Mutating a nanobody against a SnoaL-like protein

The target is a SnoaL-like domain-containing protein from Pseudomonadota: MENKEILRRALTSLFEDYRGRDSEFMNYFSPDYHQWANGQDTDLGGLIEHFDKLQEIRPDRKIEFIDIVSDGDIVFDQHVVTATLSETKKIQVDVFAKWIIRNGLIVRCEELTRHRDQGPE

The starting nanobody, numbered sequentially along its chain: QVKLEESGGGLVQAGGSLRLSCAASGRTSSIIMSGWFRQTPGKERELVAAILVDDGSTHYADSVKGRFTISRDNAKSTVYLQMNSLKPEDTAVYYCAARSRETVEAYWGPGTQVTVSS

This is the structural model for those sequences.
């Protein structure tokens, strides 16, 4: 399976089909997973905790991939996550990320995110 | 393609030790990662420990660091969880899991009960 497809499946599973099962992380993520996001470092345990919390407070989420490109172990992507809070309120986050995928497992992520304005516009 | 079976569970007093084993059969050469998970009634399964076959890198849940050790015997295609200094909160069904390079979905054993009495 191509690394781009692994990333697409992993993120779609976590954002749109998450059921609070740690085992889904093991389908896609290495035990030595490391993430840097907006100046903060975390590991696989932190990632699991983040998605558990996210599912509790913002369960209605969609992901849209704008671009995914890969070269060997490196994958870059741009995507948008939309969390629907009510009929009139959504949160949208732009994400630009670099991923390292080895032997079918995601080992590293370095990402920057930007929350979109929630104003009347 | 891969079948997993746990053994070594049972009843133990707090402060005691158990060693769980997970024997793999079938296409065991395709396994790239193994792990132990546990589940208590009414909760989701949680990761306890994982090990990469390639370089032996490990990860442990914070609640078990320093007390539990995952290891693998490549010759026997068997993964172990040595559990020391057991606490009543470690009581759970423990599941072995294996990830194959050939499929995305992990393989799971049927689970083994560990009960730690105070």
């Amino acid at each position: 399976m191509e690394n781009k497809e692994i990333l697409r499946r992993a993120l779609t599973s976590l954002f749109e089909d998450y059921r609070g099962r740690d085992s889904e992380f093991m389908n896609y993520f290495s035990p030595d997973y490391h993430q840097w996001a907006n100046g903060q470092d975390t590991d696989l345990g932190g990632l699991i905790e983040h998605f558990d919390k996210l599912q509790e407070i913002r369960p209605d989420r969609k992901i849209e991939f704008i671009d995914i490109v890969s070269d060997g172990d490196i994958v870059f992507d741009q995507h948008v996550v939309t969390a629907t809070l009510s009929e009139t309120k959504k949160i949208q986050v732009d994400v630009f990320a670099k991923w390292i995928i080895r032997n079918g497992l995601i080992v590293r992520c370095e990402e920057l995110t930007r929350h979109r304005d929630q104003g009347p516009e | 393609q891969v079948k997993l079976e746990e053994s070594g569970g049972g009843l133990v007093q707090a402060g005691g030790s158990l060693r769980l084993s997970c024997a793999a059969s079938g296409r065991t050469s395709s396994i790239i990662m193994s792990g132990w998970f546990r589940q208590t009634p009414g909760k989701e399964r949680e990761l306890v420990a994982a090990i990469l076959v390639d370089d032996g890198s490990t990860h442990y849940a914070d609640s078990v660091k320093g007390r539990f050790t995952i290891s693998r015997d490549n010759a026997k295609s068997t993964v172990y969880l040595q559990m020391n200094s057991l606490k009543p909160e470690d009581t759970a069904v423990y599941y072995c899991a294996a990830r194959s390079r050939e499929t995305v979905e992990a393989y799971w054993g049927p689970g083994t009960q560990v009960t730690v009495s105070s």

Structures and outcomes here are computed rather than measured, so every verdict on binding is a prediction.

The first step mutates the binder's Leu52 to Ser and Val104 to Gly, and the pair comes out behind in the prediction. In the parent sequence, Leu52 in CDR2 rests on the target's Pro31, while Val104 in CDR3 lies against the target's Met1, Asn27 and Tyr28. The variant has no reliable pose, plausibly because both mutations remove hydrophobic surface.

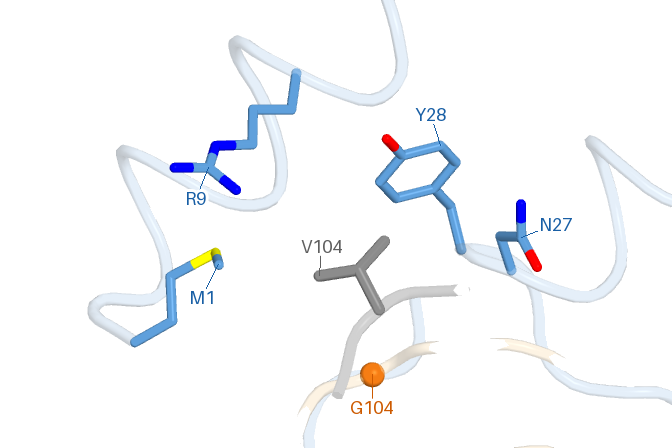
Val104 to Gly, overlaid on the parent's pose near target Met1, Asn27 and Tyr28, with the old side chain gray, the new residue orange and the target's residues blue. These views use one predicted model apiece and draw its polar contacts as dashes; a bond that most other predictions lack is treated as absent in the text.

With Ala50 to Phe and Glu105 to Asn, the modelled interaction gets weaker. Ala50 in CDR2 also sits on the target's Pro31, whereas Glu105 in CDR3 only grazes the target's Asn27. No convincing complex forms. A phenyl ring may not fit where a methyl group did, though the two effects cannot be separated.

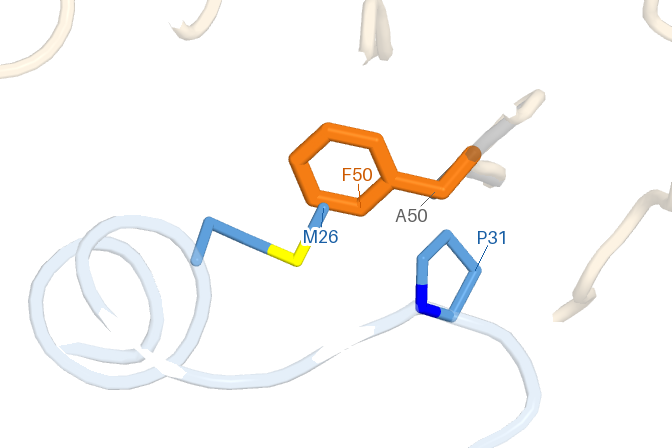
Ala50 to Phe, overlaid on the parent's pose beside target Met26 and Pro31.

Leu52 to Phe together with Val104 to Met falls behind in the prediction. Both positions stay hydrophobic, yet their contacts with the target's Pro31 and its Met1, Asn27 and Tyr28 patch give way to an uncertain pose. Shape probably matters as well as greasiness.

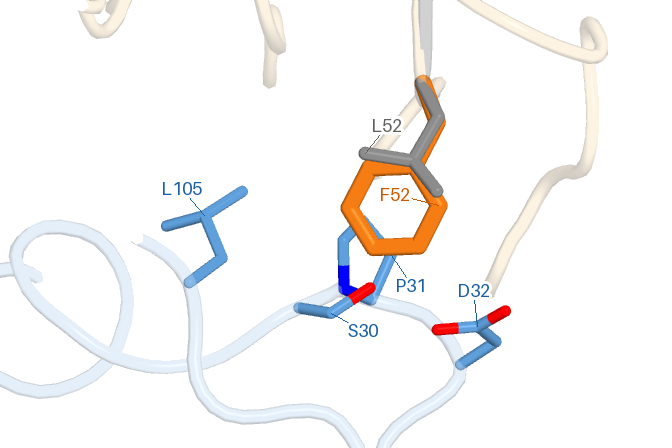
Leu52 to Phe, overlaid on the parent's pose near target Ser30, Pro31 and Asp32.

Next come Ser57 to Ala and Val104 to Ile, and the modelled interaction gets much stronger. The partners are unchanged: residue 57 in CDR2 lies against the target's Asp32, and residue 104 against its Met1, Asn27 and Tyr28. Isoleucine keeps valine's branch next to the backbone and adds a carbon, which may fill that patch better, but losing the serine hydroxyl could also contribute. Both mutations enter the parent sequence.

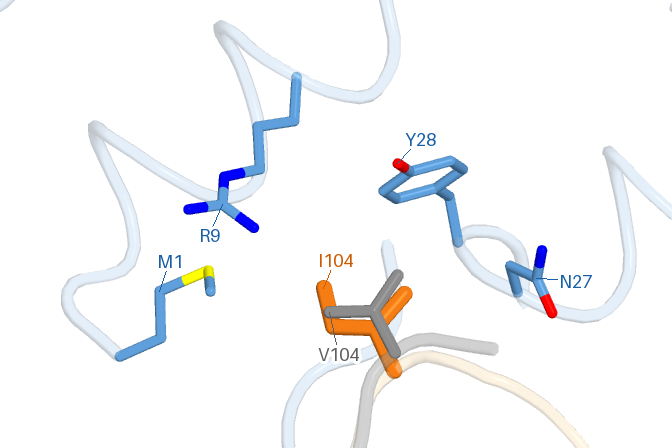
Val104 to Ile among target Met1, Asn27 and Tyr28.

Ile32 to Val with Asp54 to Glu leaves the prediction about level. In CDR1, Val32 keeps isoleucine's contact with the target's Leu105 and adds its Asn103. In CDR2, the longer Glu54 hydrogen bonds to Asn103, which aspartate only brushed. However, the binder's Asp62 now lies near the target's Glu49, and repulsion between them may cancel any benefit. Neither mutation is kept.

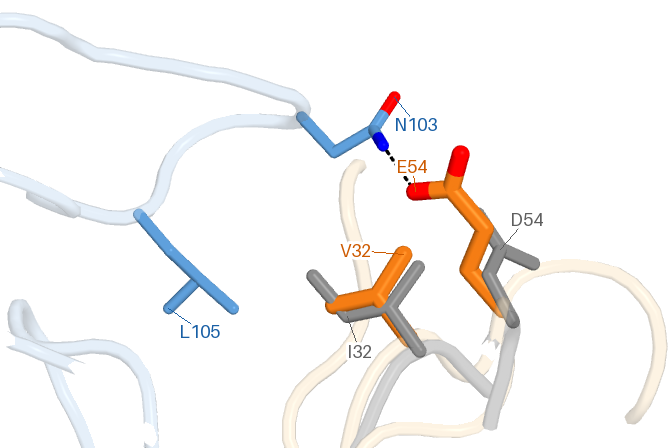
Ile32 to Val and Asp54 to Glu beside target Asn103 and Leu105.

Mutating Ser34 to Gly and Leu52 to Pro puts the design far behind in the prediction, with no dependable pose. Ser34 in CDR1 hardly reaches the target's Met26, but Leu52 covers its Pro31. Glycine loosens a backbone and proline constrains it, so the pair may distort the binding surface as well as lose packing.

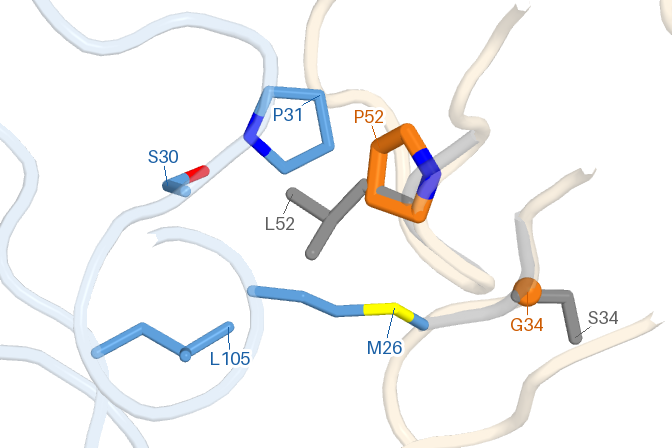
Leu52 to Pro and Ser34 to Gly, overlaid on the parent's pose near target Met26 and Pro31.

The modelled interaction is much weaker after Arg99 to Thr and Ile104 to Trp. Arg99 in CDR3 hydrogen bonds to the backbone of the target's Asn27 and Gly104 and leans on its Leu105. Threonine is probably too short to do this, and tryptophan may crowd isoleucine's place by the target's Tyr28. The variant cannot be placed with confidence.

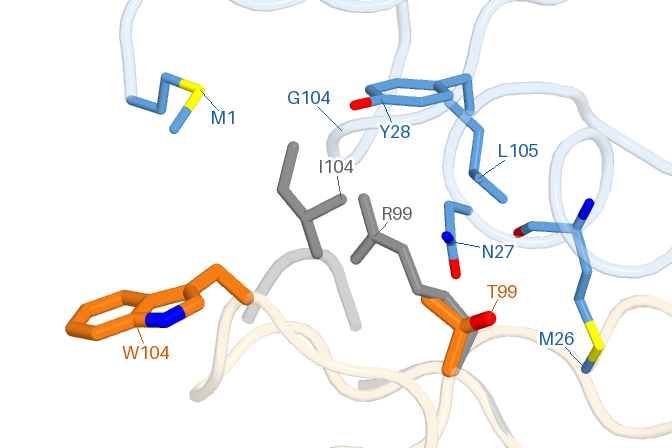
Ile104 to Trp and Arg99 to Thr, overlaid on the parent's pose near target Asn27, Tyr28, Gly104 and Leu105.

Met33 to Leu and Ile104 to Leu come out far behind in the prediction, leaving the pose unresolved. Met33 in CDR1 reaches the target's Met26, Pro31 and Leu105, and leucine's fork may fit there less well than a flexible chain. At binder position 104, leucine moves the branch outward, perhaps spoiling the fit against Met1, Asn27 and Tyr28. Either could be responsible.

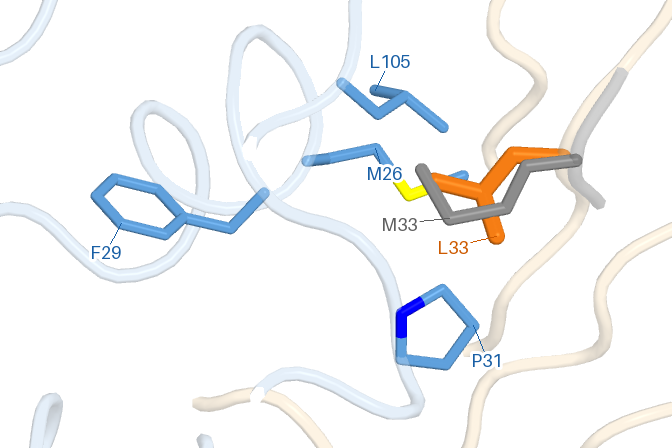
Met33 to Leu among target Met26, Phe29, Pro31 and Leu105.

The next step makes Leu52 to Phe alone, and the modelled interaction gets much weaker. Leucine's contact with the target's Pro31 is replaced by no trustworthy pose at all. Here the loss belongs to one mutation, suggesting that a rigid ring suits this spot poorly.

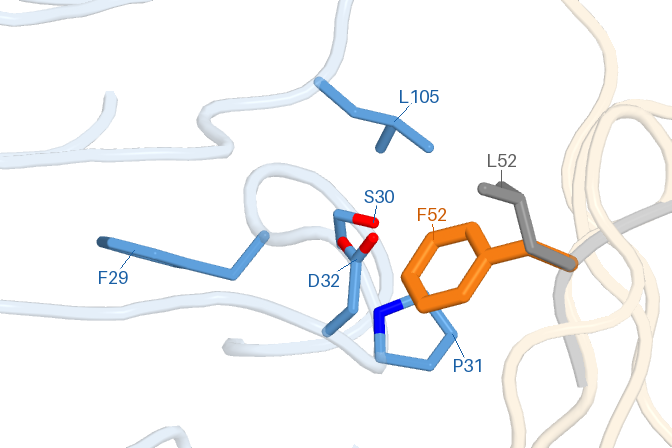
Leu52 to Phe, overlaid on the parent's pose beside target Phe29, Pro31 and Asp32.

Ala50 to Gly, also alone, lands far behind in the prediction. Removing the methyl group that touches the target's Pro31 is enough to make the pose doubtful. That small contact may be important, or glycine may loosen the strand carrying it.

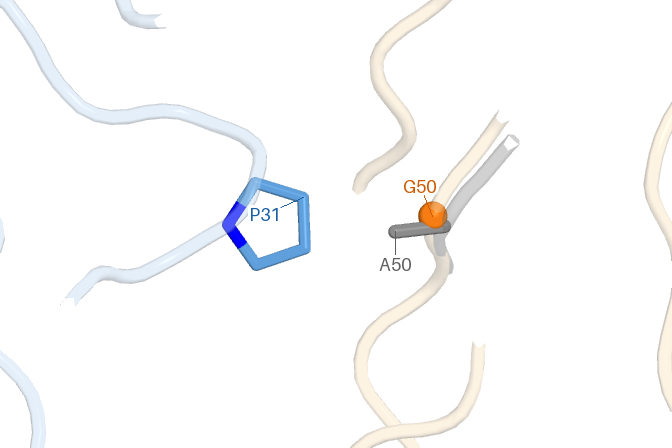
Ala50 to Gly next to target Pro31.

Leu52 to Tyr plus Arg99 to His makes the modelled interaction much weaker, and no clear pose emerges. Tyrosine brings another ring to the target's Pro31, while histidine probably lacks arginine's reach to the backbone of the target's Asn27 and Gly104. The phenylalanine result suggests the ring alone could account for the loss.

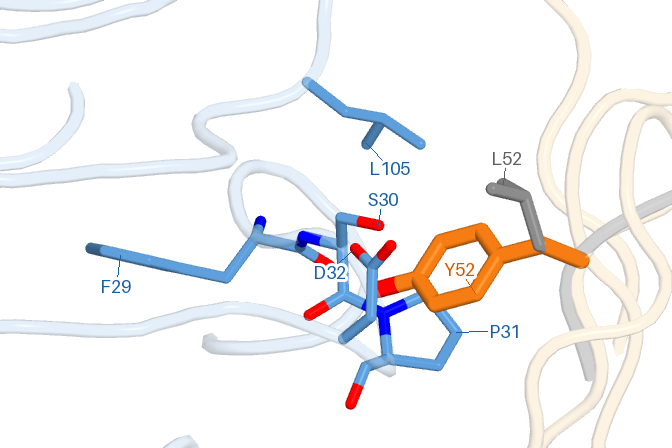
Leu52 to Tyr, overlaid on the parent's pose near target Ser30, Pro31 and Asp32.

With His59 to Tyr and Glu105 to Ser, the design comes out ahead in the prediction. His59 in CDR2 touches the target's Pro31 and Leu44. Tyrosine keeps both and extends along the target's helix to Gly45 and Ile48, while Ser105, like glutamate, only skims Asn27. The broader packing is the likelier cause, though it is not tested alone. Both mutations carry forward.

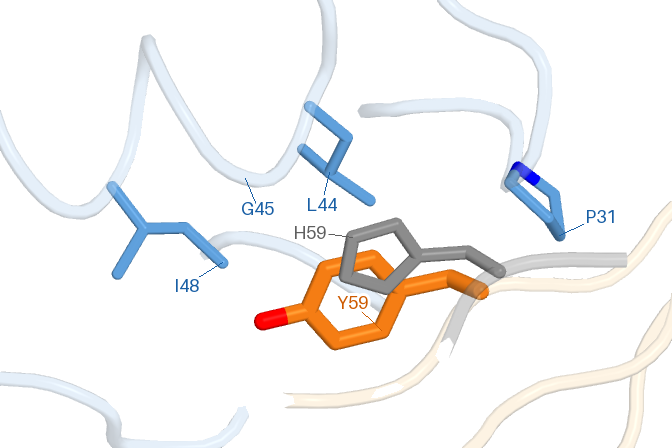
His59 to Tyr against target Pro31, Leu44, Gly45 and Ile48.

Tyr59 to Trp and Ala106 to Asn leave the modelled interaction much weaker, without a settled pose. Tryptophan's wider ring may overfill tyrosine's site between the target's Pro31 and that helix. Ala106 in CDR3 makes only slight contact with the target's Asn27 in this parent, but a larger residue there could also interfere.

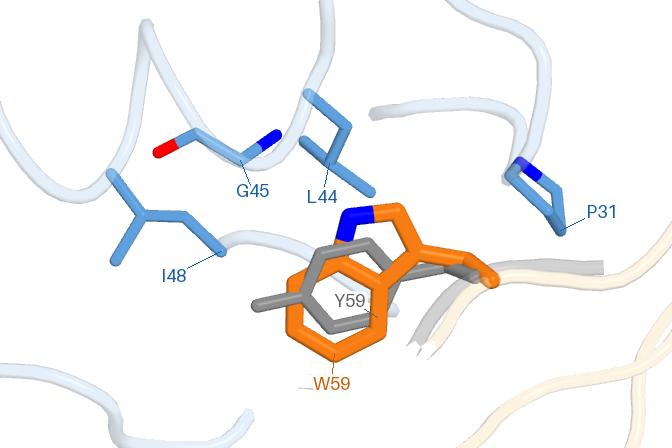
Tyr59 to Trp, overlaid on the parent's pose near target Pro31, Leu44, Gly45 and Ile48.

Met33 to Gln, by itself, moves ahead in the prediction and joins the parent sequence. Glutamine preserves methionine's packing on the target's Met26, Pro31 and Leu105 and adds hydrogen bonds to the backbone of Met26 and Phe29. It has a similar reach but ends in an amide, which apparently satisfies backbone groups that neither methionine nor leucine could.

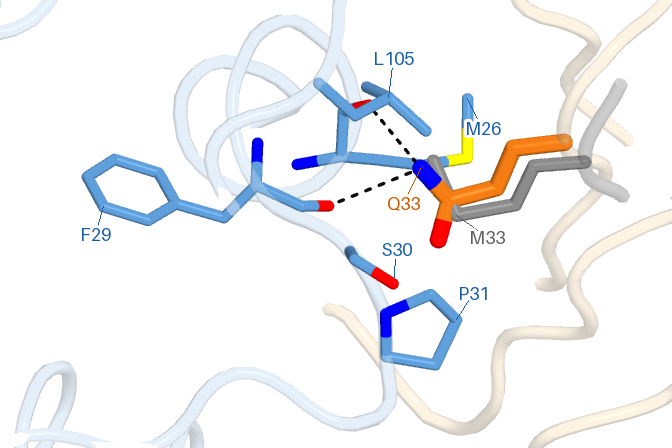
Met33 to Gln beside target Met26, Phe29, Pro31 and Leu105.

After Gly35 to Tyr and Ala98 to Tyr, the modelled interaction is much weaker. These small residues, in CDR1 and CDR3 respectively, scarcely meet the target's Met26, and the variant has no credible pose. Two large rings probably take up room that this methionine or the nanobody's own fold needs.

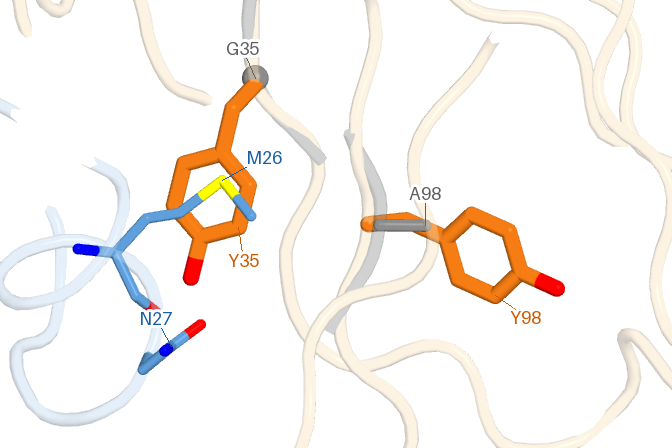
Gly35 to Tyr and Ala98 to Tyr, overlaid on the parent's pose near target Met26 and Asn27.

Arg101 to Asn with Ser105 to Pro comes out ahead in the prediction, and both are kept. Binder residue 101 in CDR3 has no lasting target contact in either form, and proline grazes the target's Asn27 as serine did. Elsewhere, the binder's Arg99 settles against the target's Leu105, while Gln33 loses contact with the target's Pro31 and Ala97 with its Met26. These shifts do not explain the gain, although proline might stiffen CDR3 in a useful shape.

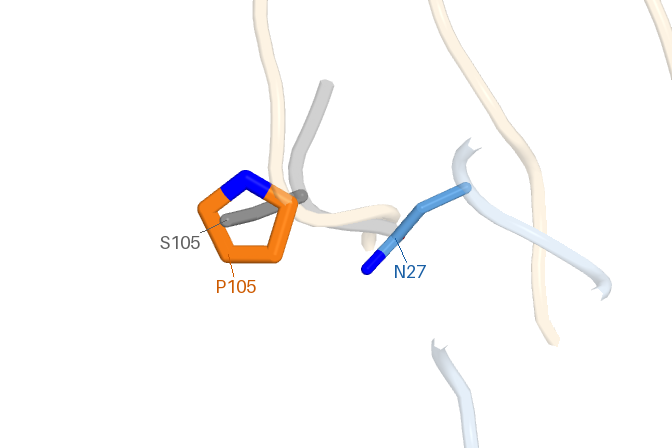
Ser105 to Pro near target Asn27.

This design is the best overall, far ahead of the start in the prediction and with a confidently modelled interface. It carries Met33 to Gln, Ser57 to Ala, His59 to Tyr, Arg101 to Asn, Val104 to Ile and Glu105 to Pro.

Its sequence is: QVKLEESGGGLVQAGGSLRLSCAASGRTSSIIQSGWFRQTPGKERELVAAILVDDGATYYADSVKGRFTISRDNAKSTVYLQMNSLKPEDTAVYYCAARSNETIPAYWGPGTQVTVSS

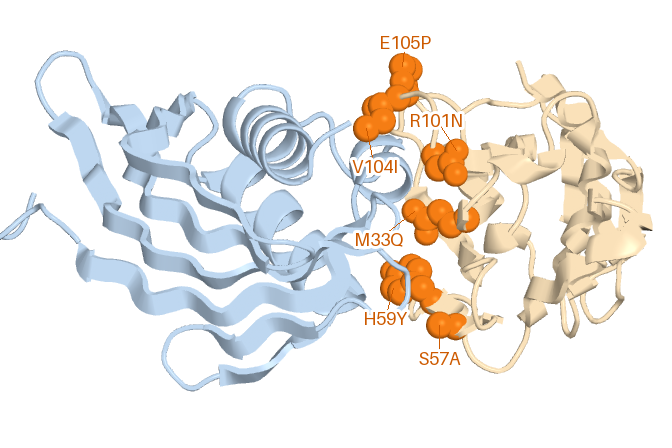
The whole final complex, with the target pale blue, the binder pale orange and the side chains that differ from the start as orange spheres.

For this target, the predictions favor a close fit around its Pro31: the binder's small Ala50, aliphatic Leu52 and aromatic Tyr59, which also reaches the Leu44 to Ile48 helix. They favor long hydrogen bond donors facing the target's backbone, with Gln33 meeting Met26 and Phe29, and Arg99 meeting Asn27 and Gly104. Against the target's Met1, Asn27 and Tyr28, they appear to prefer a hydrophobic side chain branched next to the backbone, such as Ile104. The binder's framework supports these untested, with Phe37 on the target's Asp22, Ser23 and Met26, Trp108 on Ser23, and Glu46 in a salt bridge with Arg21.

The clearest things to avoid, by prediction, are glycine at binder position 50 and phenylalanine at 52. Judging only from paired mutations, the predictions also disfavor other replacements of Leu52, shortening Arg99, large rings at binder positions 35, 50, 98 and 104, and tryptophan at 59.